Student: The target is an HTH domain protein from Streptococcus.

Target sequence: MTQGRLLGIIYYLLGNGHATAPALAEKFEVSIRTIYRDVDRLSSVGIPIYCNPGKGGGIFTGFICTG

Starting binder: SSAEAARAAFYLYILRTAYRVLVADLTGTEPEEEEADVPAETPPGRKIRRGRRVVDRAIREGSAKSALDALKQFIDIFSLD

Predicted complex (target, then binder):
Amino acid sequence: MTQGRLLGIIYYLLGNGHATAPALAEKFEVSIRTIYRDVDRLSSVGIPIYCNPGKGGGIFTGFICTG
Amino acid sequence: SSAEAARAAFYLYILRTAYRVLVADLTGTEPEEEEADVPAETPPGRKIRRGRRVVDRAIREGSAKSALDALKQFIDIFSLD
Repeated sequence: MTQGRLLGIIYYLLGNGHATAPALAEKFEVSIRTIYRDVDRLSSVGIPIYCNPGKGGGIFTGFICTG
Repeated sequence: SSAEAARAAFYLYILRTAYRVLVADLTGTEPEEEEADVPAETPPGRKIRRGRRVVDRAIREGSAKSALDALKQFIDIFSLD
């Protein structure tokens, strides 16, 4: 279950290039905090992922999150 | 071209990294370790073997598209089984 969410985030970002943490939270039916934890987990295992706060931001490889 | 090669290498790196994380979750080991010793005929062993074939094929094809296709197959192999 957690694996499906992590894979879904990666696949979505590689395919779309951009996402926001709220959009991912809604898509996967989890809290925004959970999405931030997922981002941190992916980063810790070597995936170049990071949140960029602000309205121009979002998530792409290496990631950007709003908020 | 070298730009295409760089993109392919990046996507294949992501694929290989995702595979290691998935294997670690199935086996209860750290993601940075090599493959865990899991008998191939068990449900986790079958997923690991299937996932390895997908990774090996994507590496042989060597494109960013092959890596994306492999990640989609991982969703089928690992997410709901």

Tutor: All structures and binding effects here are computed, not measured.

Student: What happens when binder valine 21 goes to leucine and leucine 80 to alanine?

Tutor: The predicted effect is positive, and this becomes the best design so far. Leu21 rests against target Val45, as valine does, while loop position 80 has no lasting target contact either way. The longer leucine may fill the interface better, but neither swap is tested alone.

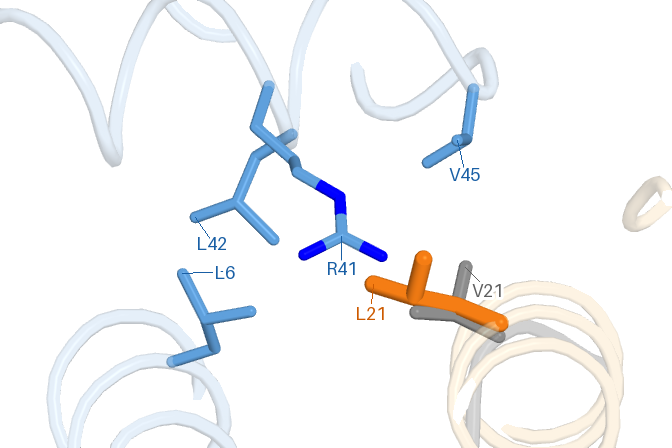
Valine 21 to leucine, with the old side chain gray, the new one orange, and target Leu6, Arg41, Leu42 and Val45 blue. Only one of the repeated predictions is pictured each time, with dashes for its possible hydrogen bonds; the text follows the consensus of the predictions, so the two can differ.

Student: And binder isoleucine 14 to arginine?

Tutor: A large predicted loss. Ile14, on the binder's first helix, lies against target Ile47 and Pro48; with arginine, the binder has no reliable placement. A long, charged side chain probably suits this nonpolar patch poorly.

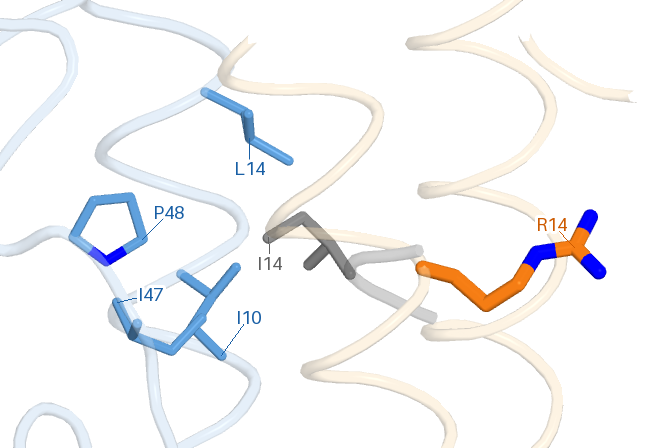
Isoleucine 14 to arginine, beside target Ile10, Leu14, Ile47 and Pro48.

Student: What about binder tyrosine 13 to leucine?

Tutor: That is expected to hurt. Tyr13 covers target Gly46 and hydrogen-bonds to its backbone. Leucine has neither the flat ring nor the hydroxyl, which may explain why the variant's position on the target is uncertain.

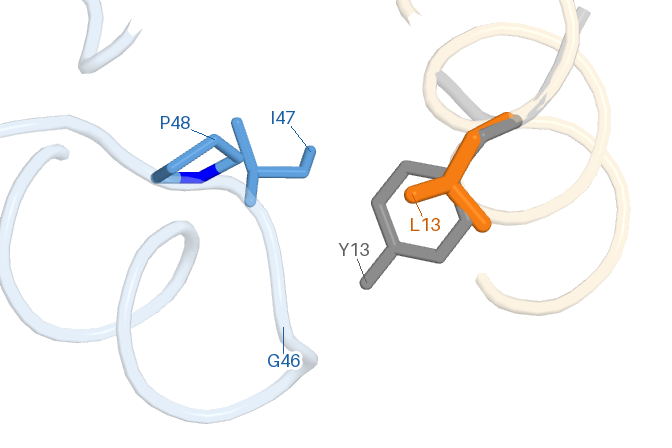
Tyrosine 13 to leucine, near target Gly46, Ile47 and Pro48.

Student: How does binder leucine 22 to threonine fare?

Tutor: Predicted binding is about the same, so leucine stays. Leu22 touches target Gln3 and Leu7, and its backbone hydrogen-bonds to Gln3. Thr22 keeps only the packing against Gln3, but binder Phe78 now meets target Leu7, perhaps compensating.

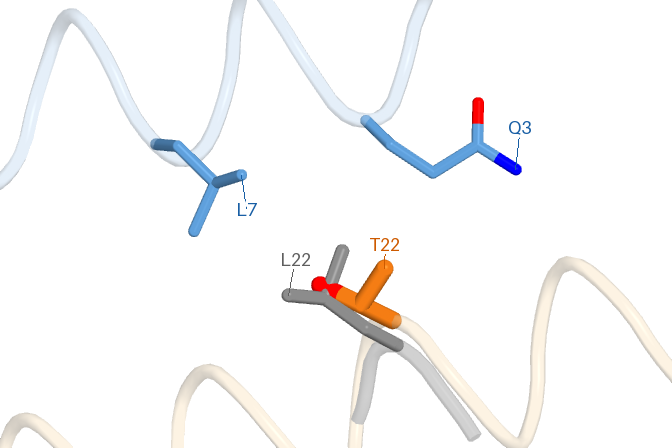
Leucine 22 to threonine, with target Gln3 and Leu7.

Student: Suppose binder isoleucine 14 goes to leucine and lysine 72 to isoleucine.

Tutor: That variant is far less likely to bind, by the model. Before the swaps, Ile14 meets target Ile47 and Pro48, and Lys72, on the binder's third helix, meets target Tyr11. Afterwards no dependable arrangement emerges. Altered branching at 14 or the shorter, uncharged side chain at 72 could be responsible.

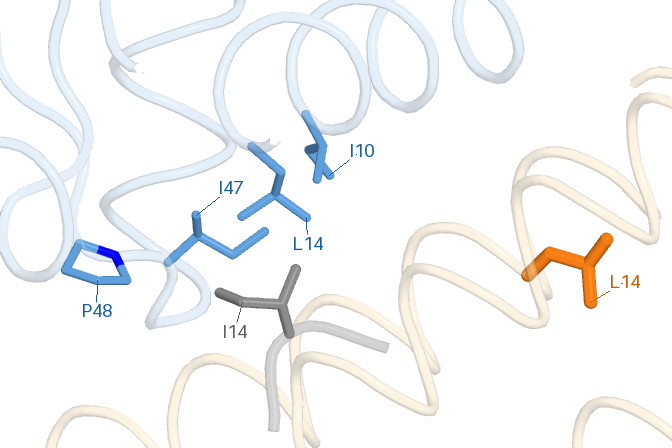
Isoleucine 14 to leucine, overlaid on the earlier design's pose, with target Ile10, Leu14, Ile47 and Pro48.

Student: What of binder phenylalanine 74 to aspartate with isoleucine 75 to tryptophan?

Tutor: The pair is predicted to impair binding severely. Both original residues lean on target Leu7, and the variant cannot be placed with confidence. Aspartate brings charge to a greasy surface and tryptophan may crowd it, though their effects cannot be separated.

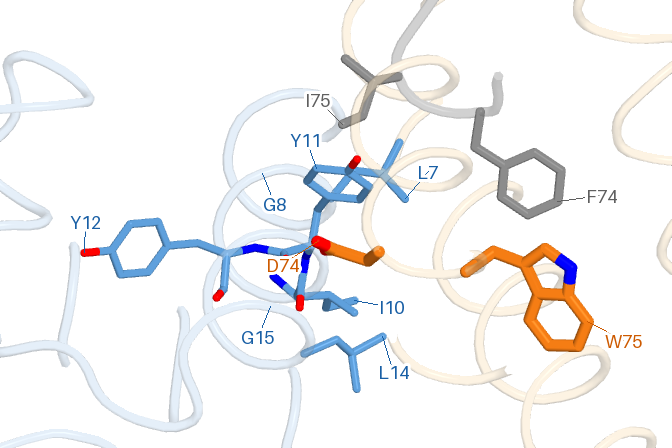
Phenylalanine 74 to aspartate and isoleucine 75 to tryptophan, overlaid on the earlier pose near target Leu7, Gly8 and Tyr11.

Student: And binder threonine 17 to arginine?

Tutor: The predicted effect is neutral, and the swap is not kept. Thr17 sits against target Val45 and Ile47. Arg17 retains the Ile47 contact and hydrogen-bonds to the Val45 backbone, apparently an even trade of packing for a polar bond.

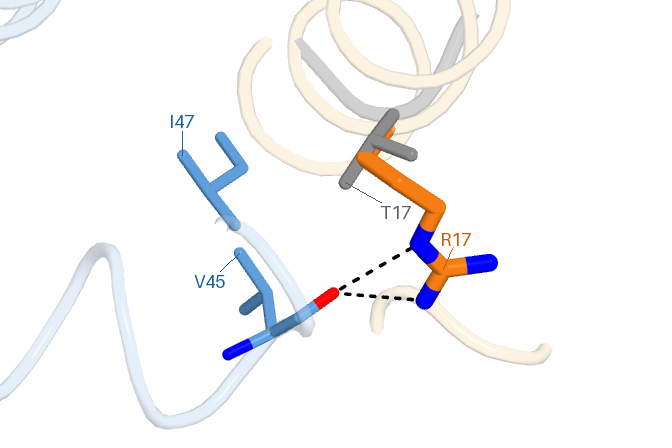
Threonine 17 to arginine, beside target Val45 and Ile47.

Student: What if binder phenylalanine 10 goes to valine, leucine 22 to tyrosine and aspartate 25 to arginine?

Tutor: The predicted effect is strongly negative, with no clear binding geometry. In the best design so far, Phe10 touches target Pro48, Leu22 meets target Gln3 and Leu7, and Asp25 touches Gln3 and forms a salt bridge with target Arg41. Arginine could turn that attraction into repulsion, but the lost ring at 10 or added bulk at 22 may also matter.

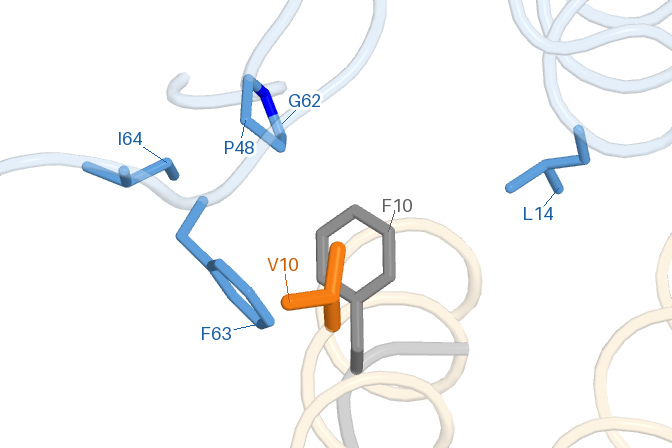
Phenylalanine 10 to valine, near target Leu14, Pro48, Gly62 and Phe63.

Student: How about binder tyrosine 11 to glycine and leucine 71 to lysine?

Tutor: They are expected to hurt badly. The binder's Tyr11 lies against target Leu14 and hydrogen-bonds to its backbone, while Leu71 contacts target Ile10. The variant finds no convincing fit. Glycine removes the side chain and can loosen a helix, and lysine puts charge at a nonpolar contact; either might explain the loss.

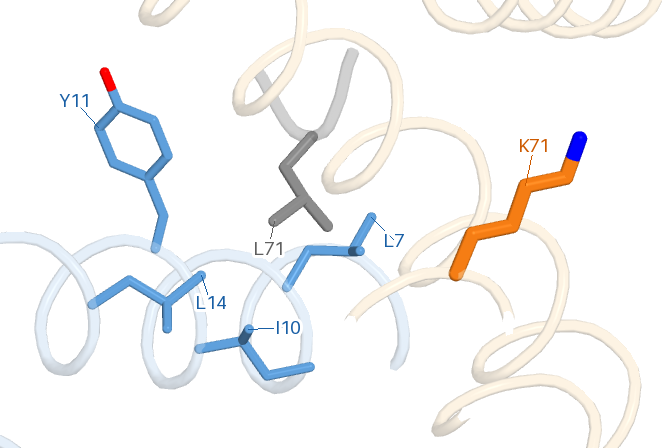
Leucine 71 to lysine, overlaid on the earlier pose, with target Leu7, Ile10, Tyr11 and Leu14.

Student: What does binder lysine 72 to phenylalanine do?

Tutor: It brings a large predicted loss. Lys72 rests on target Tyr11, and although two aromatic rings might seem a natural pair, the modelled complex becomes unreliable. The site may need flexibility, positive charge or both.

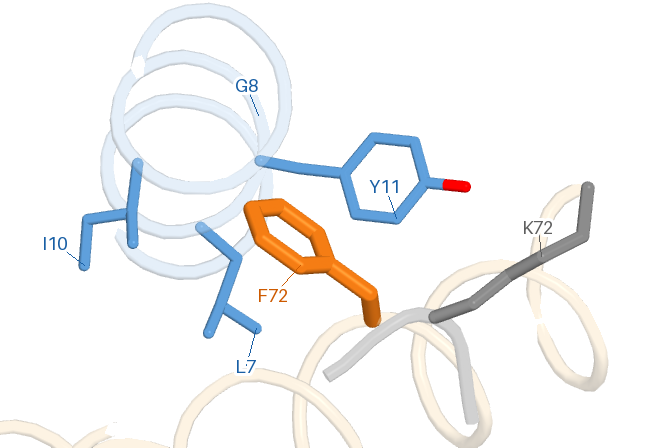
Lysine 72 to phenylalanine, overlaid on the earlier pose, with target Leu7, Gly8, Ile10 and Tyr11.

Student: And binder lysine 72 to arginine?

Tutor: Predicted binding is essentially unchanged, so lysine remains. Arg72 keeps the contact with target Tyr11, consistent with a preference for a long, flexible, positive side chain.

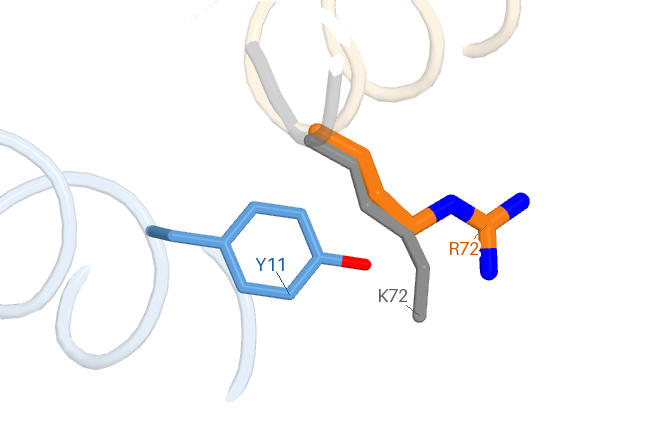
Lysine 72 to arginine, beside target Tyr11.

Student: What about binder isoleucine 14 to methionine, alanine 18 to tyrosine and leucine 71 to methionine?

Tutor: By the model, this variant is much less likely to bind, and its placement is unresolved. Beforehand, Ile14 contacts target Ile47 and Pro48, Leu71 meets target Ile10, and Ala18 just grazes target Leu7 and Ile10. There may be no room for tyrosine at 18, though the methionines could also disturb the fit.

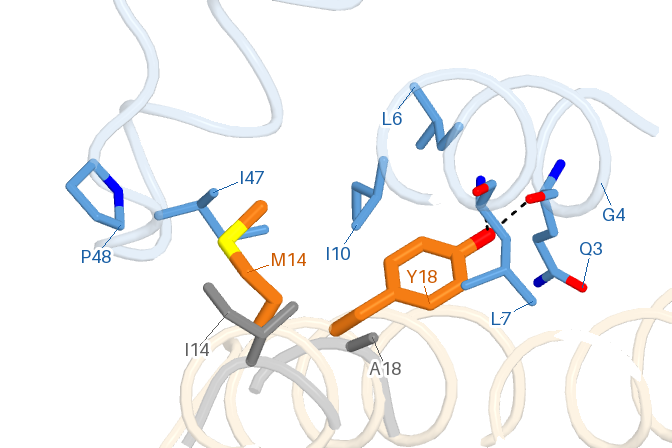
Isoleucine 14 to methionine and alanine 18 to tyrosine, near target Leu7, Ile10, Ile47 and Pro48.

Student: Suppose binder leucine 22 goes to tyrosine, leucine 68 to isoleucine and serine 79 to asparagine.

Tutor: That is a predicted loss. Tyr22 still touches target Gln3 and Leu7 but lacks the backbone hydrogen bond. Leu68 contacts target Tyr11 and Leu14, whereas Ile68 only brushes that tyrosine. Position 79 skims target Met1 and Gly4 before, and only Gly4 after. Elsewhere, binder Leu71 gains contact with target Tyr11, while the binder's own Tyr11 loses its hydrogen bond to target Leu14. Several small disruptions may add up.

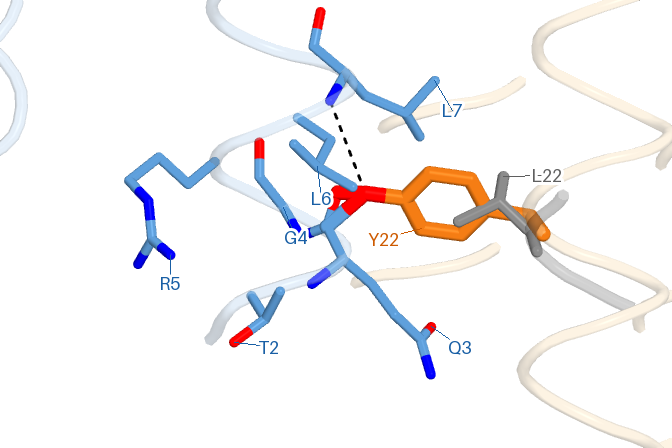
Leucine 22 to tyrosine, near target Gln3, Leu6 and Leu7.

Student: How does binder leucine 22 to valine compare?

Tutor: It is predicted to improve binding and joins the best design so far. Val22 gives up the backbone hydrogen bond but keeps contact with target Gln3 and Leu7, and binder Phe78 reaches Leu7 too. Threonine also brings in Phe78, so valine's advantage may lie in being fully nonpolar and holding its own Leu7 contact.

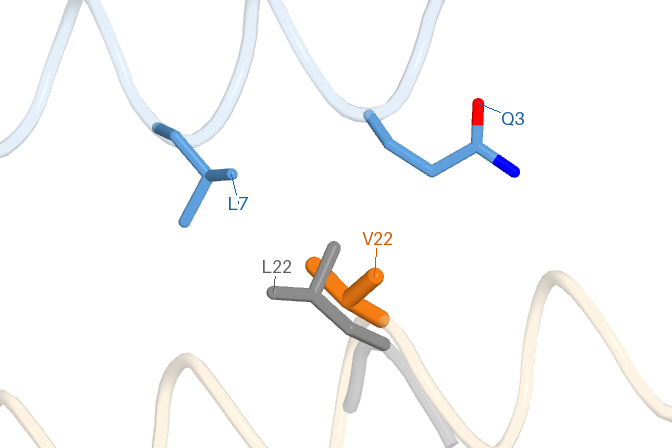
Leucine 22 to valine, with target Gln3 and Leu7.

Student: And binder aspartate 25 to lysine, lysine 72 to asparagine and serine 79 to alanine?

Tutor: The predicted loss is large, leaving no trustworthy complex. The swaps remove Asp25, which touches target Gln3 and pairs with target Arg41, and Lys72, which meets target Tyr11. Ser79 hardly reaches target Gly4. Charge reversal at 25 and shortening at 72 are plausible causes, but neither is isolated.

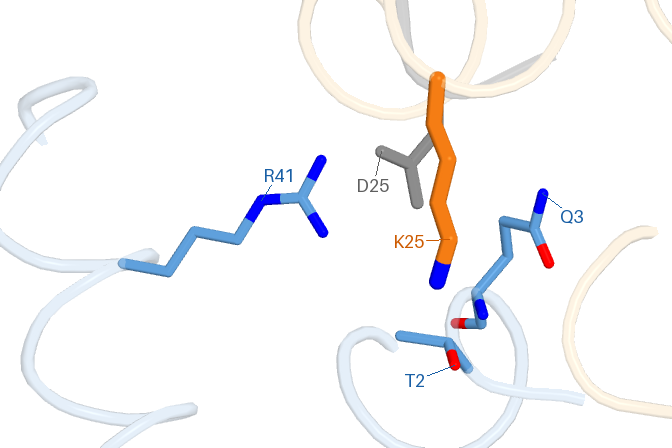
Aspartate 25 to lysine, overlaid on the earlier pose, with target Thr2, Gln3 and Arg41.

Student: What happens with binder threonine 17 to arginine, serine 63 to threonine and phenylalanine 74 to leucine?

Tutor: A large predicted gain, and all three carry forward. Arg17 again trades packing on target Val45 for a hydrogen bond to its backbone, while still touching target Ile47. Leu74 keeps phenylalanine's contact with target Leu7, and loop position 63 makes no stable contact either way. Binder Leu21 now also reaches target Leu6 and Leu42, and Phe78 adds target Gln3. The smaller Leu74 may let the helices settle closer. Arginine alone is neutral in the earlier variant, so the credit stays with the combination.

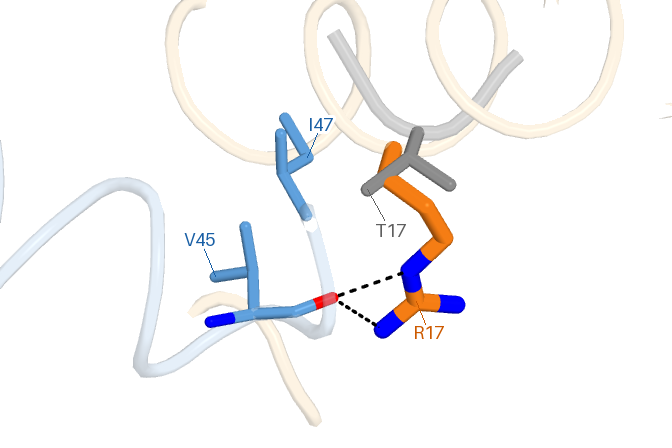
Threonine 17 to arginine, with target Val45 and Ile47.

Student: What about binder leucine 68 to isoleucine alone?

Tutor: There is no appreciable predicted change, so leucine stays. Ile68 keeps the contact with target Leu14 and loses the one with target Tyr11, which seems dispensable for this position here.

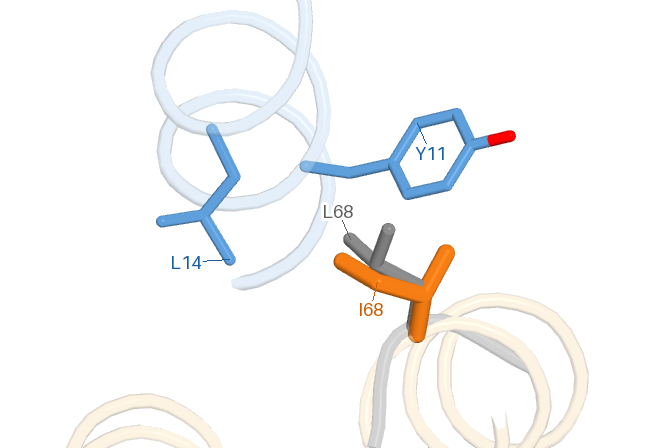
Leucine 68 to isoleucine, beside target Tyr11 and Leu14.

Student: Which design is best overall?

Tutor: The one combining threonine 17 to arginine, valine 21 to leucine, leucine 22 to valine, serine 63 to threonine, phenylalanine 74 to leucine and leucine 80 to alanine. It is predicted to be far more likely to bind than the start, and its interface is modelled with confidence.

Its sequence: SSAEAARAAFYLYILRRAYRLVVADLTGTEPEEEEADVPAETPPGRKIRRGRRVVDRAIREGTAKSALDALKQLIDIFSAD

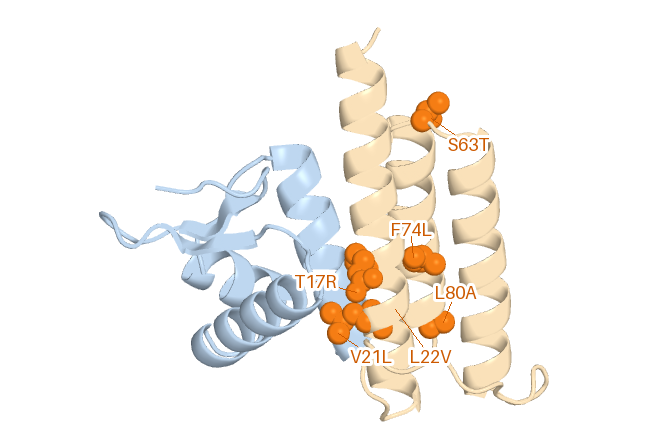
The whole final complex, with the target pale blue, the binder pale orange and side chains that differ from the start as orange spheres.

Student: So what does this target want from a binder?

Tutor: The predictions favor a largely nonpolar face built from two helices. On the first, binder Phe10 and Ile14 cover target Pro48 and Ile47, Leu21 reaches target Leu6, Leu42 and Val45, and compact Val22 meets target Gln3 and Leu7. On the third, binder Leu68, Leu71, Leu74, Ile75 and Phe78 cover target Leu7, Ile10, Tyr11 and Leu14.

Polar groups complete the modelled fit: binder Tyr13 and Arg17 bond to the target backbone, though threonine also serves at 17, and Asp25 pairs with target Arg41. Position 72 favors lysine or arginine against target Tyr11.

Single swaps argue against arginine at 14, leucine at 13 and phenylalanine at 72. Less certainly, since the swaps come in groups, the predictions disfavor charge at 71 or 74, positive charge at 25, bulky rings at 18, 22 or 75, and removing the rings at 10 or 11.